Designing a nanobody against an Asticcacaulis antirestriction protein

The target is an antirestriction protein from Asticcacaulis, or possibly one domain of it: MSQALVAAVSPITLIPDEERGSFIPKLLPGVPLIMAENYIFDILSNLCRDYRGGLWNYYRTHNGALYSAPTGYGQMRLMCDGNFFDDEMSEDAAGIVATLFTLSHLSFRYPSDAIATNYEKLREFSYRHPESVLISRAID

The starting nanobody, numbered sequentially along its chain, is: QVQLQESGGGLVQAGGSLRLSCVASGRTLSKYDNVWFRQAPGKERKFVAAIFLRIAIYAESVKGRFTISRDNAKNTVHLQMNSLKPEDTAVYYCHSRKSLRGPHYWGKGTQVTVSS

All structures and binding changes described here come from computation and are not experimental observations.

What happens with Asp33Asn/Tyr58His, in CDR1 and CDR2? Predicted binding is essentially unchanged, and the starting nanobody remains the parent sequence. Asn33 keeps the hydrogen bond to the target's His105, suggesting that a charge is unnecessary here. His58 loses the backbone hydrogen bond that tyrosine made to the target's Arg109.

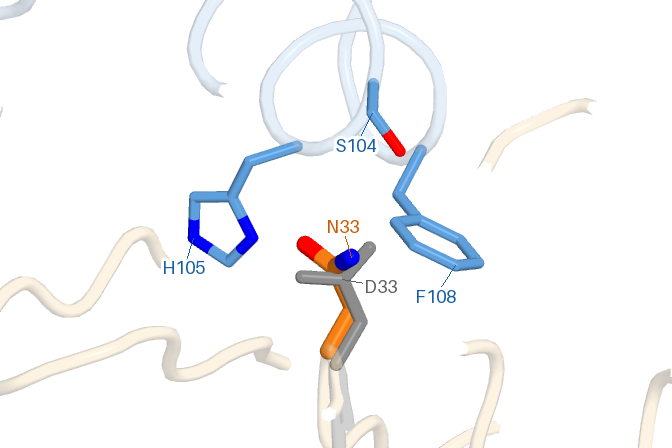
Asp33Asn near target Ser104, His105 and Phe108, with the old side chain gray, the new one orange and target residues blue. Only one of the repeated predictions is pictured each time, with dashes for its possible hydrogen bonds; the text counts only contacts that most of the models share.

How does Leu53Trp/Lys98Asn fare? Computed binding goes down sharply. In CDR2, Leu53 rests against the target's Asn46 and Leu47, and tryptophan also reaches target Ile43, Cys80 and Phe101. In CDR3, however, neutral Asn98 gives up a salt bridge to target Asp140, and the binder's Asp33 loses its hydrogen bond. Extra contacts alone do not make a better design.

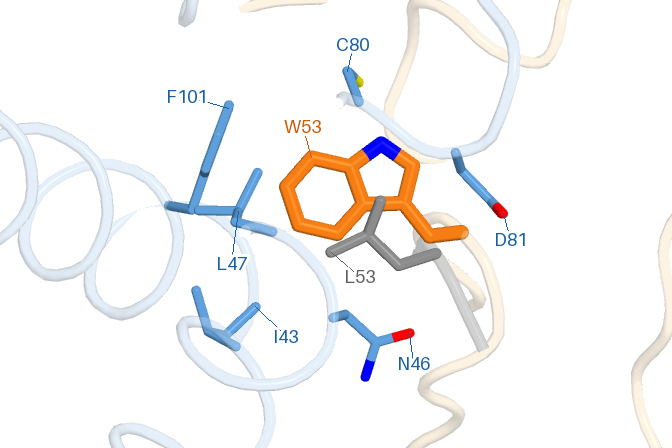
Leu53Trp with target Ile43, Asn46, Leu47, Cys80 and Phe101.

What about Ser30Gln/Lys31Arg in CDR1 together with Phe52Ile/Ile57Met in CDR2? This mutant is expected to be a much weaker binder, and it has no reliable modelled position on the target. In the parent sequence, Ser30 and Lys31 lie near target Gly82, while Phe52 and Ile57 cover a largely hydrophobic patch including target Tyr39, Ile43, Phe101 and Leu106. Reshaping that packing may be costly, but no single substitution can be blamed.

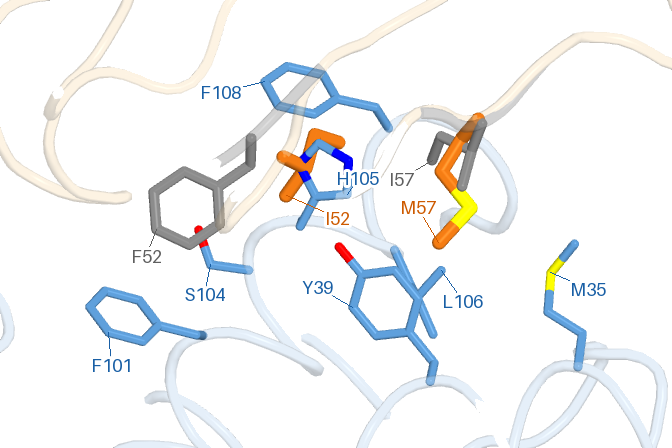
Ile57Met and Phe52Ile, overlaid on the parent pose, with target Tyr39, Phe101, His105 and Leu106.

What is the effect of Ser30Ala/Asp33Trp/Ala50Ser/Arg97Tyr, spread over all three CDRs? The predicted effect is strongly negative. Ala30 touches target Gly82 and Ser50 gains a hydrogen bond to target His105, but Trp33 loses its own bond to that histidine. Tyr97 still lies against target Phe108, yet lacks arginine's hydrogen bond to target Ser107. The binder's Leu100 also loses its backbone bond to target Ser104, so the new rings may be disturbing a closely fitted polar network.

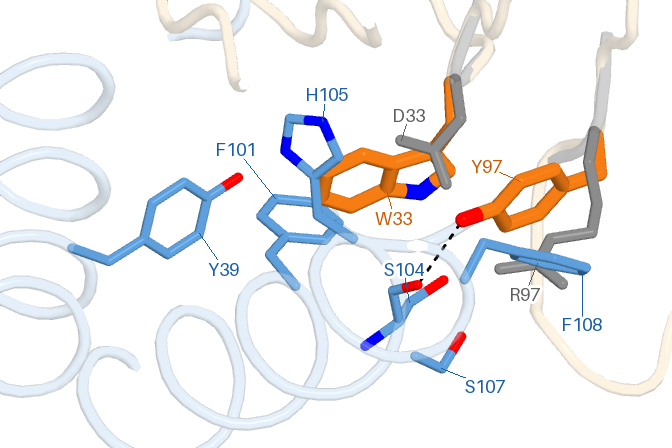
Asp33Trp and Arg97Tyr with target Phe101, Ser104, His105, Ser107 and Phe108.

Where does Val35Thr/Ile51Val/Arg54Phe/Ile57Gly lead? Predicted binding is far weaker, and the placement of the nanobody becomes uncertain. Threonine puts a polar group where Val35 of CDR1 meets the target's Phe108. In CDR2, Ile51 only grazes the target, but phenylalanine cannot mimic the polar side chain of Arg54, which bonds to target Asn46, and glycine removes the side chain covering target Tyr39 and Leu106. Any of these could contribute.

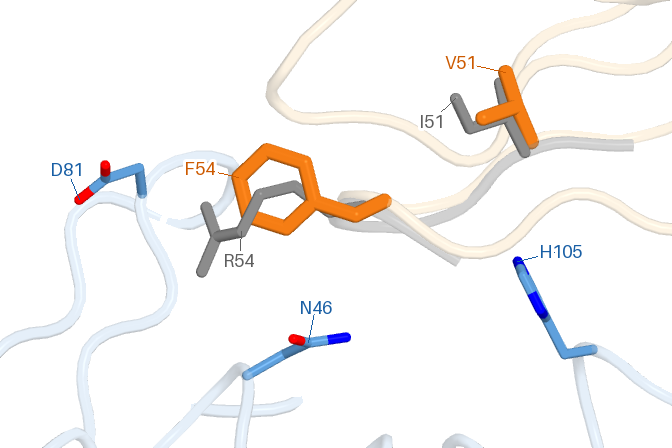
Arg54Phe and Ile51Val with target Asn46, Asp81 and His105.

And the neighbouring CDR2 pair Phe52Tyr/Leu53Thr? The mutant is predicted to bind much more weakly, with no dependable pose to inspect. Both substitutions bring a hydroxyl to side chains that faced hydrophobic target residues, Ile43 and Phe101 for Phe52 and Leu47 for Leu53. Burying a hydroxyl without a partner is unfavorable, which is a plausible explanation.

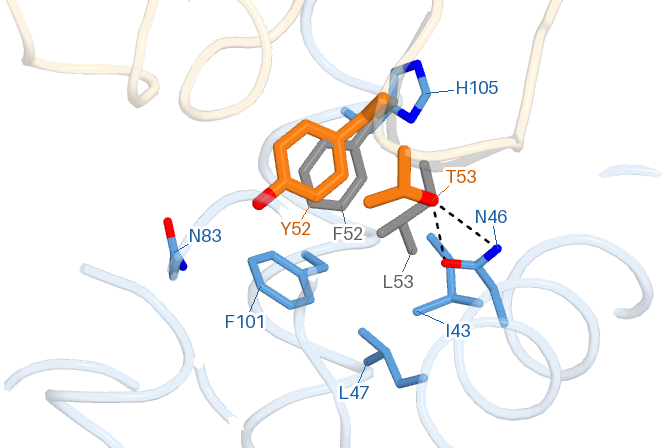
Phe52Tyr and Leu53Thr with target Ile43, Asn46, Leu47, Phe101 and His105.

What comes of Asp33Tyr/Arg54Tyr/Lys98Asn/Ser99Ile? Computed binding again goes down steeply, and no trustworthy complex emerges. Ser99 in CDR3 makes little contact, but the other three original residues bond to the target's His105, Asn46 and Asp140, respectively. A large ring at binder position 33 and the loss of Lys98 have each now appeared in two poorly ranked mutants, though never alone.

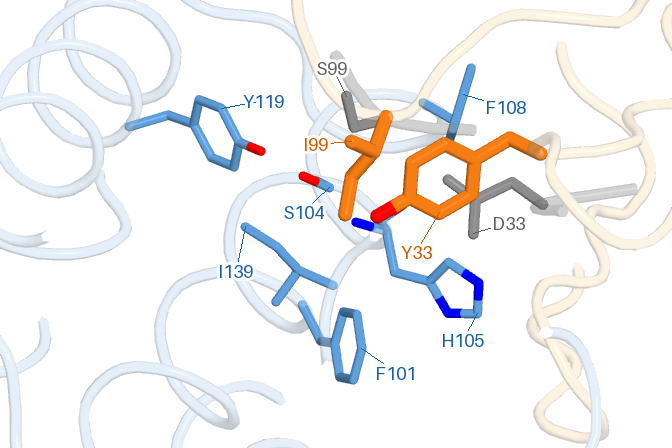
Asp33Tyr and Ser99Ile with target Ser104, His105, Phe108, Tyr119 and Ile139.

What does Thr28Val/Asp33Ser do in CDR1? Predicted binding is stronger, and this mutant becomes the parent sequence. Ser33 preserves the hydrogen bond to target His105 and the packing on Phe108, while binder position 28 has no consistent contact before or after. The binder's Lys31 trades its contact with target Gly82 for a hydrogen bond to the backbone of Asp140. A small polar residue seems to suit position 33, although Val28 may share the credit.

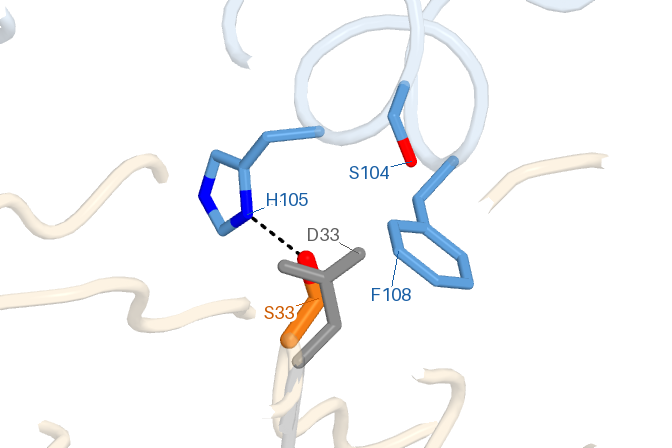
Asp33Ser with target Ser104, His105 and Phe108.

How does this parent sequence respond to Phe52Leu/Ile55Val in CDR2? Computed binding holds about level, so the pair is not adopted. Leu52 stays on target Phe101 and His105 but no longer reaches Ile43. Val55 loses contact with target Tyr39 and Asn46 while gaining a backbone hydrogen bond to His105. These smaller hydrophobic residues appear to be tolerated, perhaps because losses and gains balance.

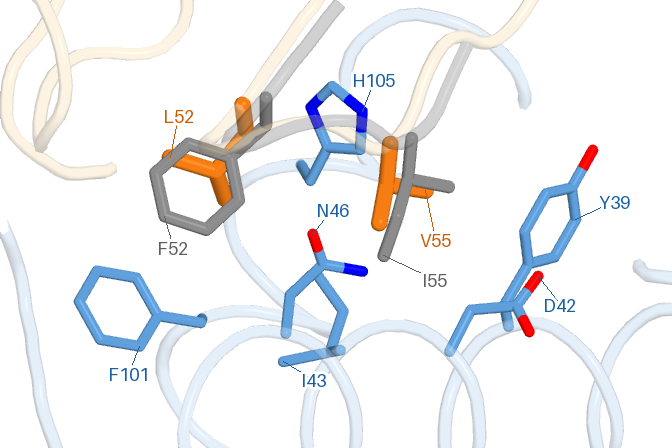
Ile55Val and Phe52Leu with target Tyr39, Asp42, Ile43, Phe101 and His105.

What follows from Ser99Asn/Leu100Phe in CDR3? The mutant is expected to be a stronger binder and is the new parent sequence. Leu100 lay against target Ser104 and Tyr119, and phenylalanine extends this to Ser107, Ile115 and Ala116, although the backbone hydrogen bond to Ser104 drops out. Asn99 makes only light contacts, and the binder's Lys98 gains a bond to the backbone of target Asp140. Fuller packing between the target's helices probably helps, but the two substitutions are not separated.

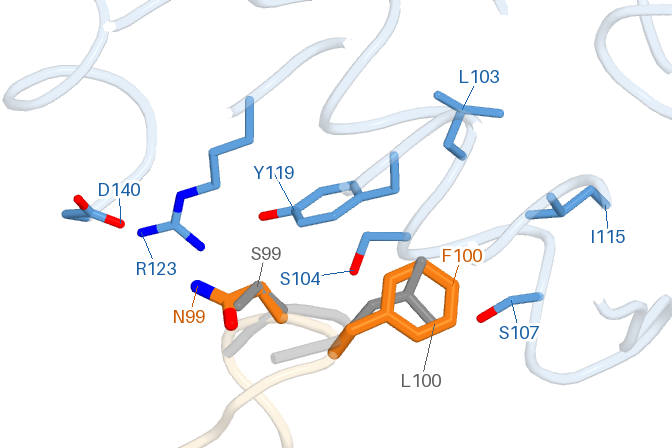
Leu100Phe and Ser99Asn with target Ser104, Ser107, Ile115, Tyr119 and Asp140.

What should we expect of Ile55Val/Arg101Phe? Its predicted effect is negative. The shorter Val55 loses contact with target Asn46. In CDR3, the binder's new Phe101 lies against target Tyr119 and Glu120, replacing arginine's salt bridge to Glu120. In this setting, the added packing apparently does not make up for what is lost.

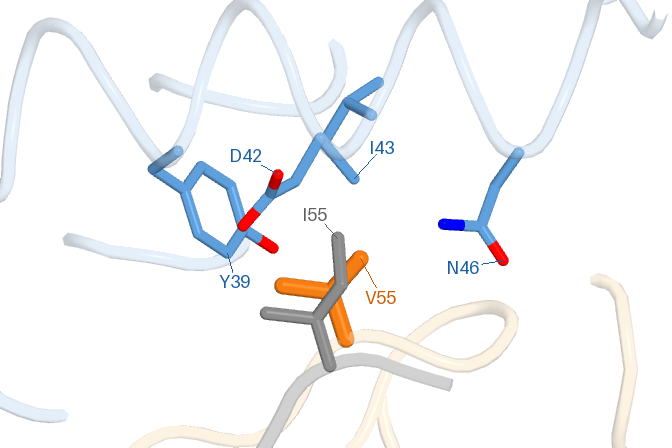
Ile55Val with target Tyr39, Asp42, Ile43 and Asn46.

How about Leu53Asn/Arg97Phe? Computed binding goes down by a wide margin, leaving the pose in doubt. Asparagine replaces a hydrophobic contact with target Leu47, and phenylalanine has no side-chain groups to repeat the hydrogen bonds of Arg97 to target Ser104 and Ser107. Every mutant altering either position has done badly, which suggests that both original residues fit well.

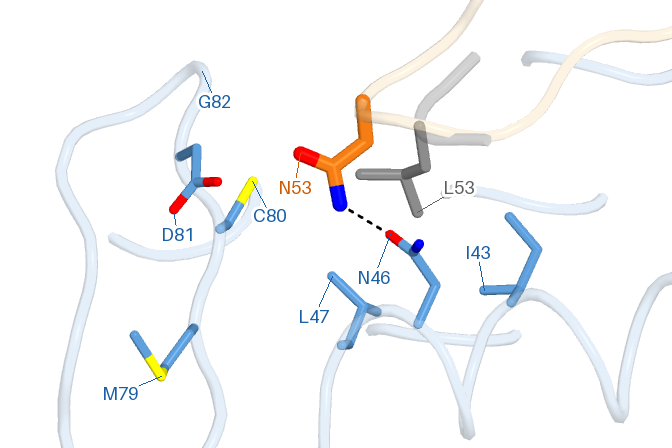
Leu53Asn with target Ile43, Asn46, Leu47 and Cys80.

What changes with Ala59Gln/Asn99Tyr? This mutant is predicted to bind more weakly. Ala59 in CDR2 just brushes target Arg109, and glutamine makes no lasting contact. Tyr99 rests on target Asp140, whereas asparagine lightly touched several residues around it. These modest contact changes do not clearly explain the decline.

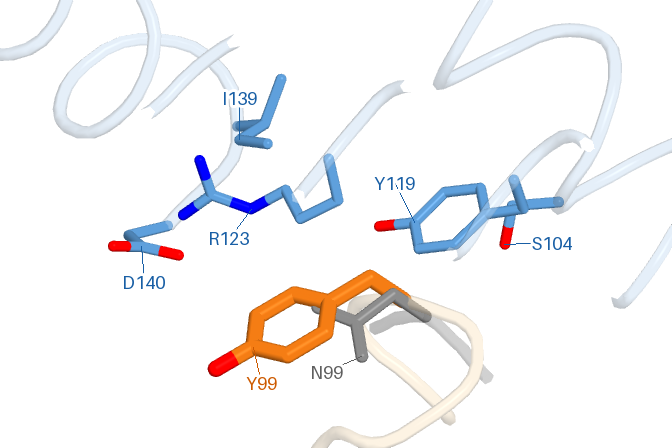
Asn99Tyr with target Ser104, Tyr119, Arg123, Ile139 and Asp140.

What happens with Phe52Leu/Ile55Val/Arg101Phe/His104Ser? Computed binding goes up, and all four substitutions enter the parent sequence. Leu52 packs against target Phe101 and His105, Val55 forms its backbone bond to His105, and the binder's Phe101 again swaps a salt bridge for packing on target Tyr119 and Glu120. Neither histidine nor serine at binder position 104, in CDR3, contacts the target consistently. Meanwhile, CDR1 gains contacts through Arg27 with target Phe84 and through Lys31 with target Asp81 and Phe101, though Ser33 and Lys98 each lose a hydrogen bond.

Three of these substitutions appeared earlier in pairs that were neutral or unfavorable. The gain may therefore depend on the combination, or on an indirect effect of His104Ser.

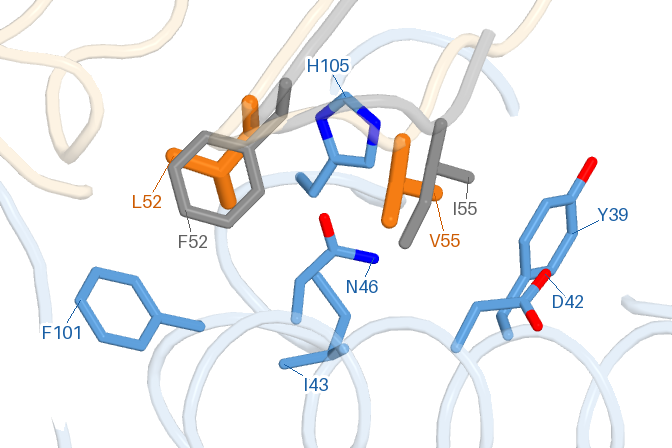
Ile55Val and Phe52Leu with target Tyr39, Asp42, Ile43, Phe101 and His105.

Where does Leu29Val/Lys31Arg/Ala50Val/Phe101Glu take us? Predicted binding is weaker. In CDR1, Val29 loses leucine's contacts with target Asp81 and Phe84, Arg31 lacks lysine's hydrogen bonds to target Asp81, Arg137 and Asp140, and Ser30 also lets go of Asp81. Val50 adds packing on target His105 and Phe108, while the binder's Glu101 lies against target Tyr119 and Arg123 instead of Glu120. A loosened CDR1 is one likely cause.

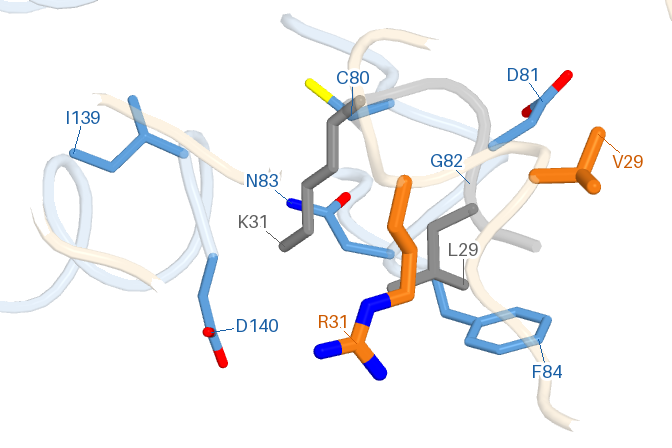
Lys31Arg and Leu29Val with target Cys80, Asp81, Gly82, Phe84 and Asp140.

What is the result of Arg27Trp/Ala50His? The mutant is expected to be a far weaker binder. Trp27 does not keep arginine's contact with target Phe84, and the binder's Leu29 and Ser30 lose their hold on target Asp81. His50 presses against target His105 and Phe108, where alanine scarcely reached. All three mutants that enlarge this alanine have declined, so space may be limited, although each carries other substitutions.

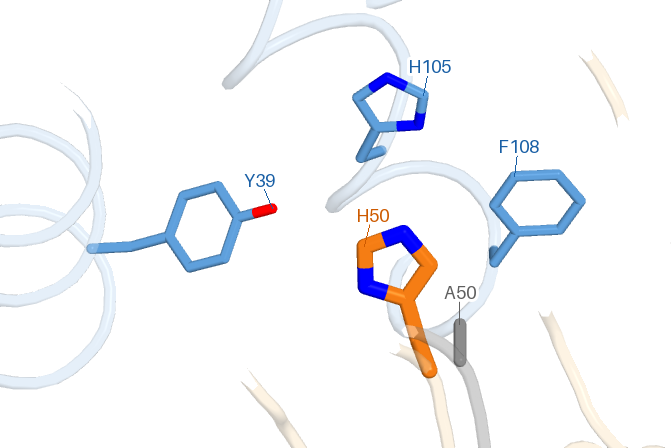
Ala50His with target Tyr39, His105 and Phe108.

And what of Leu29His/Phe100Tyr? Predicted binding is about the same, and the parent sequence stands. His29 keeps the contact with target Phe84 but not Asp81. Tyr100 loses target Leu103 while retaining the rest of phenylalanine's packing and its backbone bond to target Ser104, which it has regained in this parent sequence. Either ring seems acceptable here.

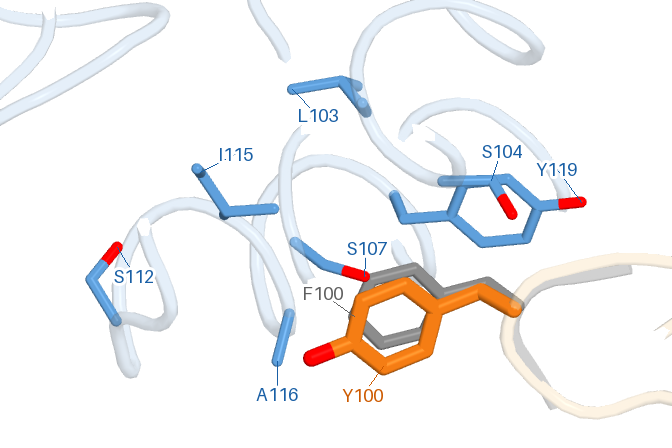
Phe100Tyr with target Leu103, Ser104, Ser107, Ala116 and Tyr119.

The best design overall carries Thr28Val/Asp33Ser/Phe52Leu/Ile55Val/Ser99Asn/Leu100Phe/Arg101Phe/His104Ser. It has a confidently modelled interface and is predicted to bind much more tightly than the starting nanobody.

Its sequence is: QVQLQESGGGLVQAGGSLRLSCVASGRVLSKYSNVWFRQAPGKERKFVAAILLRVAIYAESVKGRFTISRDNAKNTVHLQMNSLKPEDTAVYYCHSRKNFFGPSYWGKGTQVTVSS

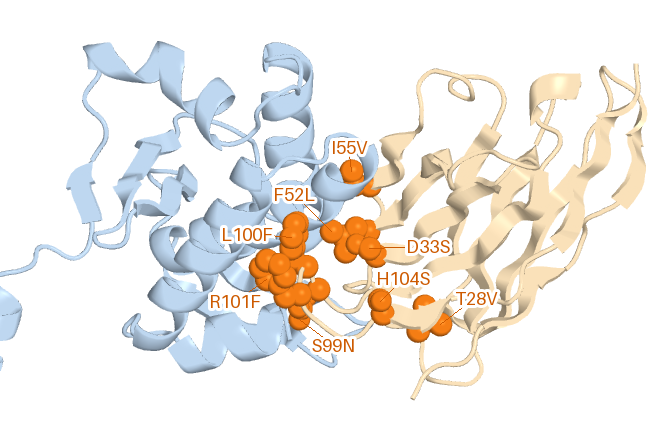
The final complex, with the target pale blue, the binder pale orange and side chains that differ from the start as orange spheres.

So what does this target want from a binder? The predictions favor close packing around its helix bearing Ser104, His105 and Phe108. The binder's Val35, Phe37, Phe47 and His95 surround Phe108, with a small polar residue at 33, Arg97 bonding to target Ser104 and Ser107, and Glu60 pairing with target Arg109. They favor hydrophobic side chains at binder positions 52, 53, 55 and 57 over the patch containing target Tyr39, Ile43 and Leu47, and an aromatic ring at 100 against target Ala116 and Tyr119. At the edge, they favor keeping Arg27, Ser30 and Lys31 on the target's loop from Cys80 to Phe84, with Lys98 and Asn99 beside target Asp140. Phenylalanine at binder position 101 is favored only in combination.

The predictions disfavor mutants with large rings at binder positions 33, 54 or 97, anything bigger than alanine at 50, added hydroxyls at 52 and 53, or other replacements of Leu53 or Lys98. Since substitutions always come in groups here, these are patterns across mutants, and each single choice needs checking in its own sequence context.